Biochemist: The target is an AraC effector-binding domain-containing protein from unclassified Gemmatimonadota.

Target sequence: MISLAPEPRRAEPKQIVGLATRTTNTEESRPSTAQIPQLWERFSEERWSERLEKVGAFGPTIAAYSAYESNVTGSYQLLVGRQVRGARPLSPPLQMVSATHALYLAFRCSGPLPQAIIDGWREVWAYFASDGAPARAYTVDFEIYPEAAPAEIWVAIQDGPIHSGDA

Starting minibinder: HMLNREEADEMAKEFQEFYNDMVDNDYSEEEFDKKIDDFLKFINKKYGLNFKFKHFSFLTKKEKLLLFAMLLIHFLAAVYAQLRQ

Structural biologist: All the structures and outcomes here are computed predictions, with no experimental check.

Biochemist: What happens to affinity when N50T is introduced into the binder?

Structural biologist: Predicted affinity holds about steady. Asparagine and threonine alike only graze the target's P31 and S32 from this loop position, so there seems little to gain or lose. The starting sequence remains the working design.

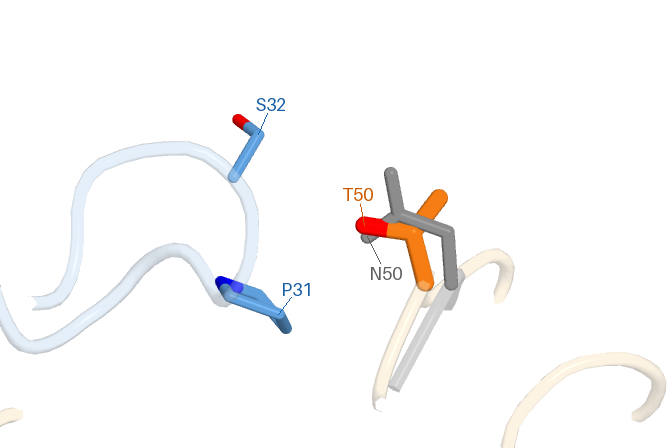
N50T beside target P31 and S32, with the old side chain gray, the new one orange and target residues blue. Here and below, any dashes link polar atoms that lie close in one sampled model; some don't hold up in repeat predictions, and the text doesn't count them.

Biochemist: How's binding affected by L67Y?

Structural biologist: Positively, in the prediction. Leucine, in the binder's third helix, lies against target W40, E41 and S44. Tyrosine keeps W40 and S44 and trades E41 for F43. Its broad ring probably suits this aromatic patch better. L67Y joins the working design.

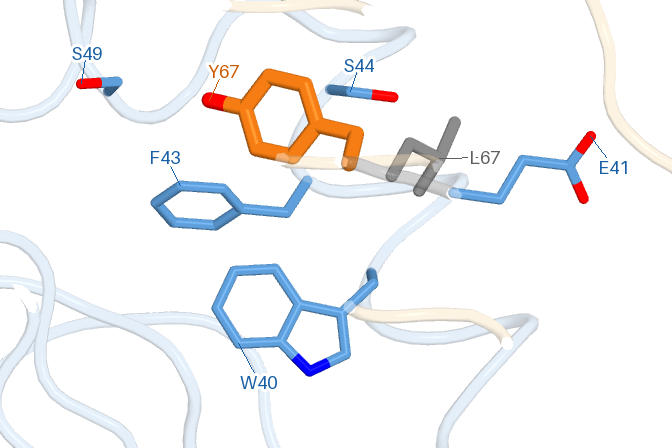
L67Y with target W40, E41, F43 and S44.

Biochemist: Does Y19K weaken or strengthen binding?

Structural biologist: It greatly weakens predicted binding. Tyrosine in the binder's first helix rests on target L113 and P114, while the lysine variant cannot be placed reliably on the target. A flexible, charged side chain is presumably a poor cover for that nonpolar surface. Y19 stays.

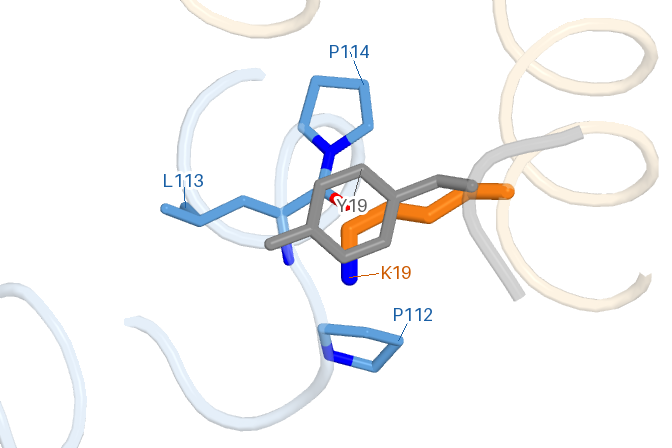
Y19K with target P112, L113 and P114.

Biochemist: What does L49F do to affinity?

Structural biologist: Modelled affinity is about the same. Either side chain meets target P31 from a binder loop, and the larger ring finds no additional partner. Leucine appears to supply enough nonpolar surface already, and the working design keeps it.

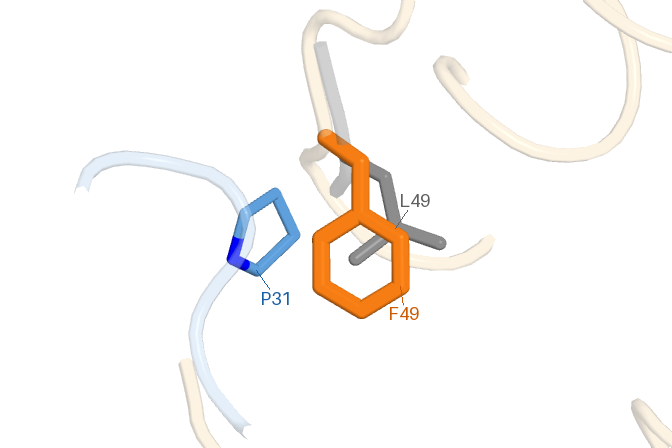
L49F beside target P31.

Biochemist: How does binding respond to F75S?

Structural biologist: Very negatively, by prediction. Phenylalanine extends from the third helix onto S29 and P31 of the target. With serine, no dependable arrangement of the complex emerges. A small polar group likely cannot replace the ring's broad contact with the proline and its surroundings. F75 is retained.

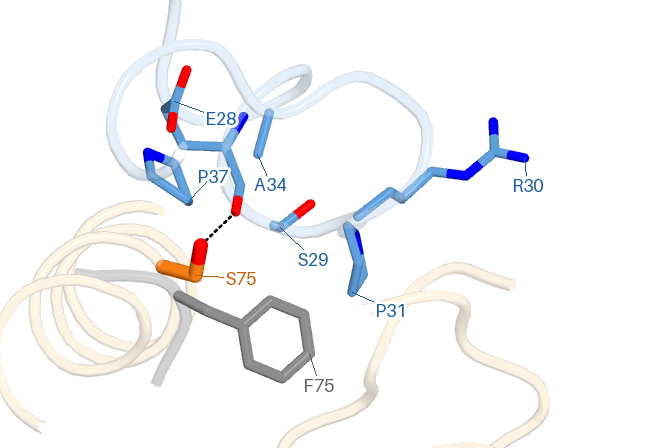
F75S with target S29, R30, P31 and nearby residues.

Biochemist: Is binding weaker or stronger with Y67M?

Structural biologist: It's predicted to be far weaker. The binder's tyrosine sits against target W40, F43 and S44, whereas methionine leaves the binding mode uncertain. Since leucine also supports an interface, a ring isn't essential here. My inference is that slender, flexible methionine fills the site less well than a branched or aromatic group. Y67 stays.

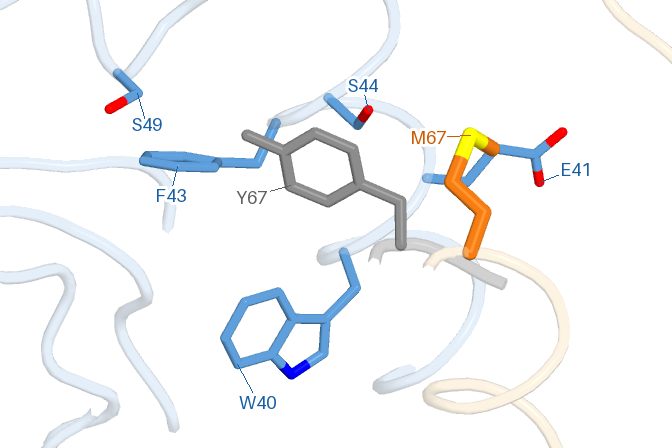
Y67M with target W40, F43 and S44.

Biochemist: What happens to affinity with H74F?

Structural biologist: Computed affinity falls sharply. In the working design, this third-helix histidine contacts target I36, W40 and E143, and hydrogen-bonds to W40 and E143. The phenylalanine variant has no trustworthy placement. Its ring cannot make those hydrogen bonds and might leave the target's carboxylate covered without a partner, so the site seems to need polarity as well as shape. H74 is kept.

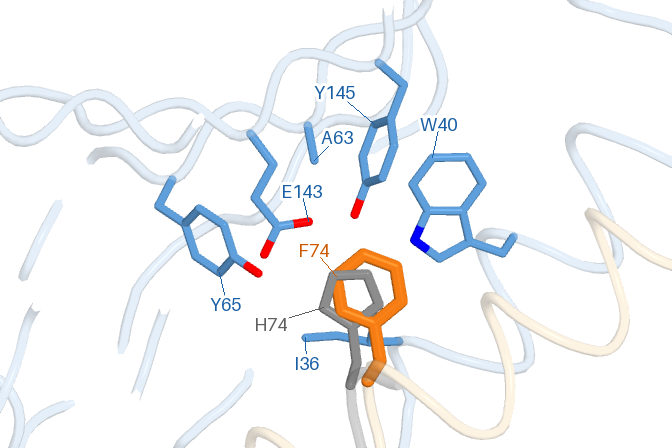
H74F with target I36, W40, Y65, E143 and Y145.

Biochemist: How's binding affected by L59T?

Structural biologist: Negatively, in the model. Both residues merely brush target S44 from a binder loop. Elsewhere, binder F58 loses its contact with target E45, while binder Q82 gains packing against target T26. Threonine's branching near the backbone may shift the loop, but the direct contacts don't explain the drop. L59 stays.

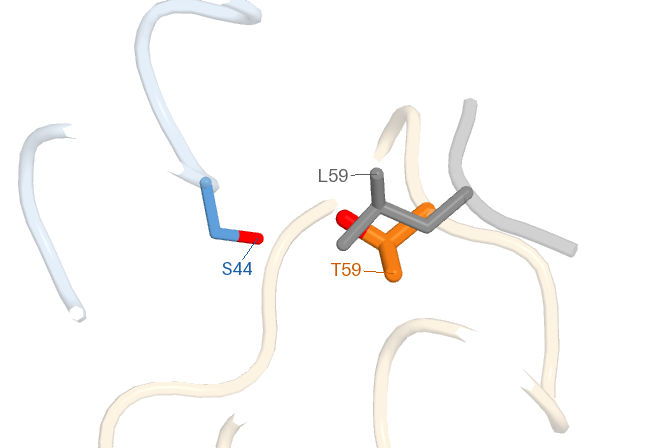
L59T beside target S44.

Biochemist: Does F51L weaken or strengthen binding?

Structural biologist: It weakens predicted binding by a large margin. Leucine still reaches target P31 from this loop, as phenylalanine does, and binder Q82 adds packing against target T26, so the contacts don't account for the loss. Perhaps a flat ring covers the proline better or braces the binder's own loop. The working design keeps F51.

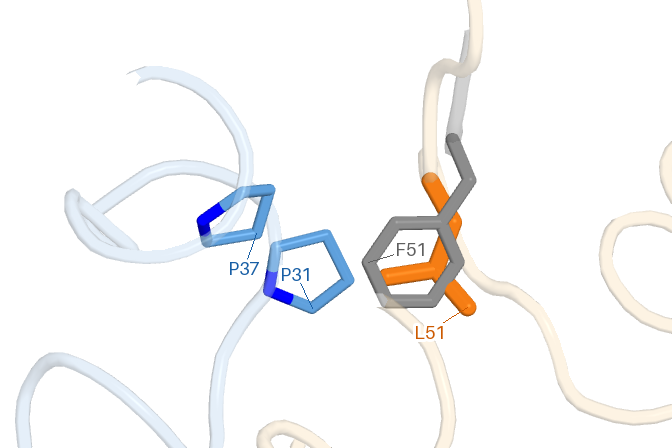
F51L with target P31 and P37.

Biochemist: Where does affinity go with L71E?

Structural biologist: Predicted affinity rises. Glutamate preserves leucine's contact with target P37 from the third helix, though it brings a negative charge near target E41, which would normally be unfavorable. New packing appears elsewhere: binder Q16 on target P114, binder K54 on target E41, and binder Q82 on target T26. The benefit may come from these wider adjustments. L71E is carried forward.

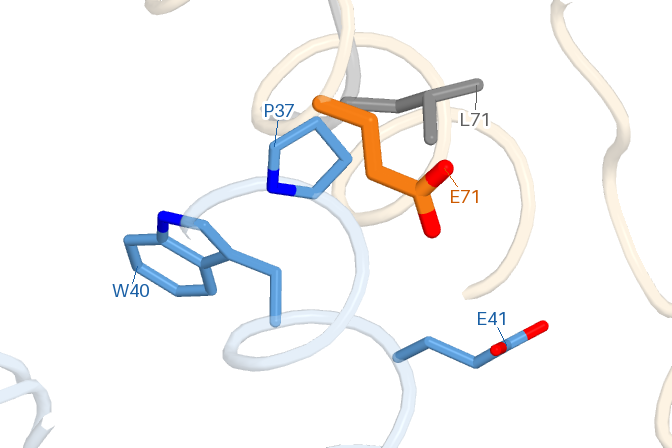
L71E with target P37, W40 and E41.

Biochemist: How does A77I affect binding?

Structural biologist: Positively, according to the prediction. Alanine in the third helix scarcely reaches target W125, whereas isoleucine nestles against I118, W121 and W125. The larger side chain apparently fills a hydrophobic space that a methyl group leaves open. A77I enters the working design.

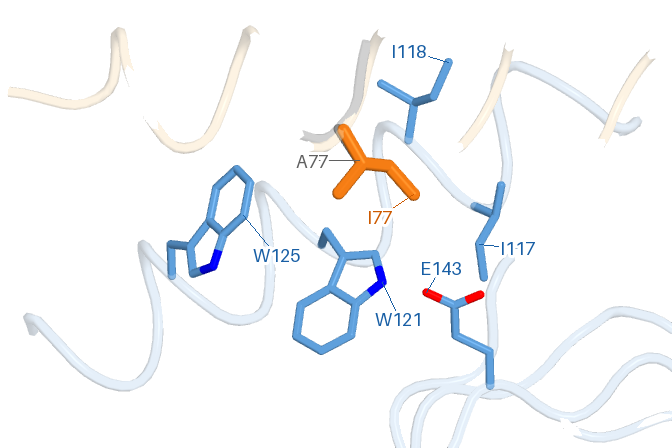
A77I with target I118, W121 and W125.

Biochemist: Does F58W loosen or tighten binding?

Structural biologist: It's expected to loosen it. Phenylalanine in this binder loop lies against target E45 and R47. Tryptophan keeps both, adds a hydrogen bond to the backbone of E45, and bonds through its own backbone to R47. Meanwhile, binder K54 loses contact with target E41. Accommodating the bigger ring may cost more than the hydrogen bonds return. F58 stays.

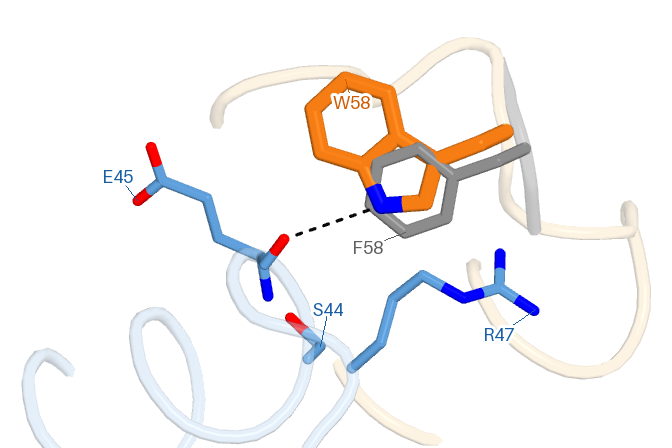
F58W with target S44, E45 and R47.

Biochemist: What happens to affinity when I77L is introduced?

Structural biologist: It holds roughly steady in the prediction. Leucine keeps isoleucine's contacts with target I118 and W121 but gives up W125. That suggests hydrophobic bulk beyond alanine matters more here than the exact branching. The working design retains I77.

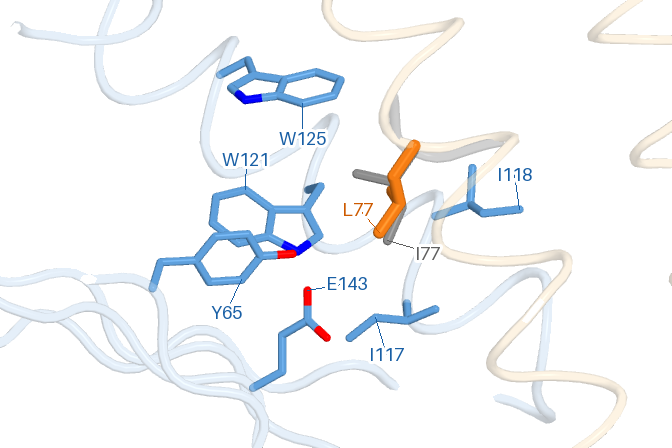
I77L with target I117, I118, W121 and W125.

Biochemist: How's binding affected by L66F?

Structural biologist: Positively, as modelled. From the third helix, leucine makes only glancing contact with target L113. Phenylalanine settles against L113 and also reaches W40 and Y145. The ring likely extends the binder's coverage of this aromatic, nonpolar patch, outweighing a lost contact between binder A81 and target N25. L66F is carried forward.

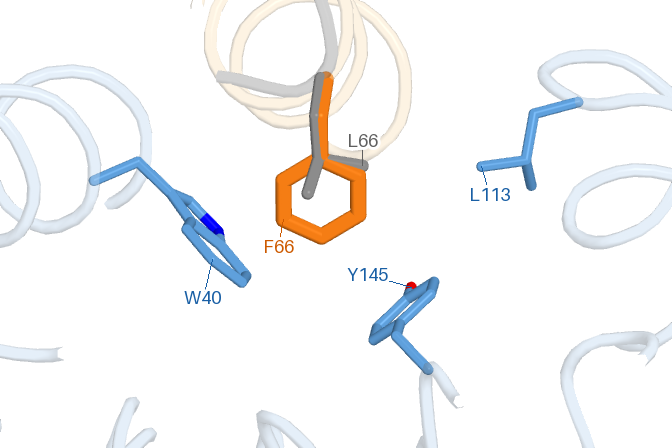
L66F with target W40, L113 and Y145.

Biochemist: Does F56H weaken or strengthen binding?

Structural biologist: Neither; predicted binding is about level. Phenylalanine in this binder loop leans on target E41 and E45. Histidine keeps the E45 contact and hydrogen-bonds to E41, apparently an even exchange of packing for a polar interaction on an acidic surface. F56 remains.

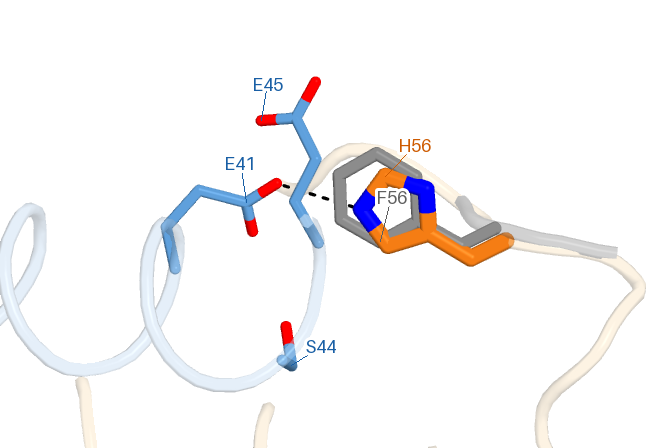
F56H with target E41, S44 and E45.

Biochemist: What does E71P do to affinity?

Structural biologist: Computed affinity hardly moves. Proline keeps the contact with target P37, adds W40 and removes the like charge near E41. Binder F51 shifts from target P31 to P37, binder K54 forms a salt bridge with target E45, and binder K62 hydrogen-bonds to the backbone of target E147. Proline's tendency to strain a helix may offset these gains. Its parity with glutamate also suggests that a negative charge isn't required here. E71 stays.

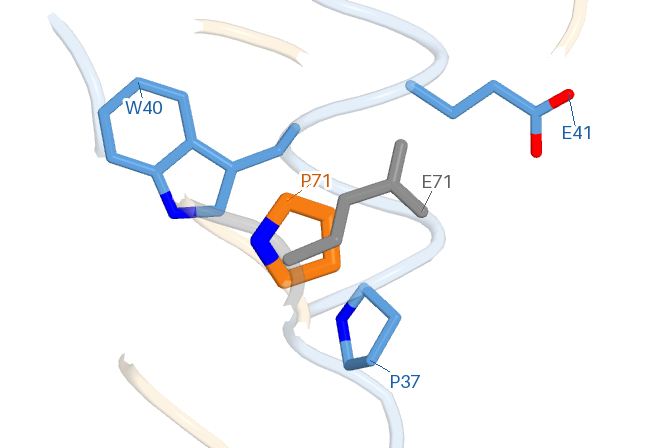
E71P with target P37, W40 and E41.

Biochemist: Which design comes out best overall?

Structural biologist: The one carrying L66F/L67Y/L71E/A77I, all in the third helix. Its predicted binding is far better than that of the starting sequence, and its interface is modelled with confidence.

Its sequence is: HMLNREEADEMAKEFQEFYNDMVDNDYSEEEFDKKIDDFLKFINKKYGLNFKFKHFSFLTKKEKLFYFAMELIHFLIAVYAQLRQ

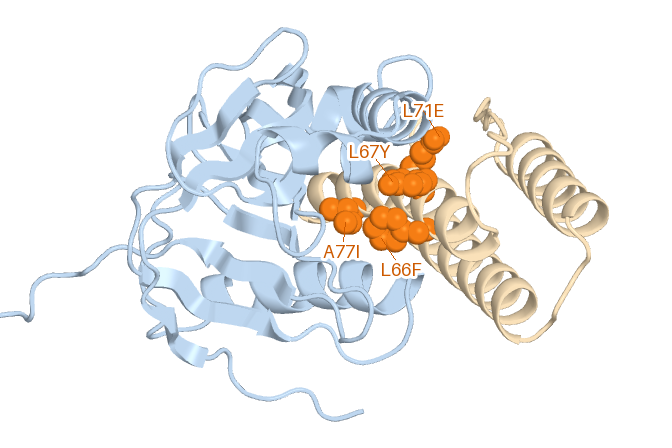
The whole final complex, with the target pale blue, the binder pale orange and the side chains changed by L66F/L67Y/L71E/A77I as orange spheres.

Biochemist: So what does this target want from a binder?

Structural biologist: The predictions favor a helix that covers the target's nonpolar patches with well-fitted side chains. That means aromatic rings at binder positions 66 and 67, around target W40, and a branched hydrophobic residue at 77, isoleucine or leucine, against target I118 and W121. Among these, binder H74 supplies a polar ring that hydrogen-bonds to target W40 and E143. On the flanks, the predictions favor aromatics again: binder Y19 on target L113 and P114, and binder F51 and F75 around target P31.

There is more latitude at binder positions 49, 50 and 56, at least for the changes tried, and at 71 glutamate is preferred to leucine, with proline doing about as well as glutamate. The predictions argue against giving up the rings at 19, 51, 67 or 75, or the hydrogen bonding at 74. They also favor leaving the binder's F58 and L59 alone: threonine at 59 lowers predicted binding despite little direct contact, and tryptophan at 58 lowers it despite extra hydrogen bonds.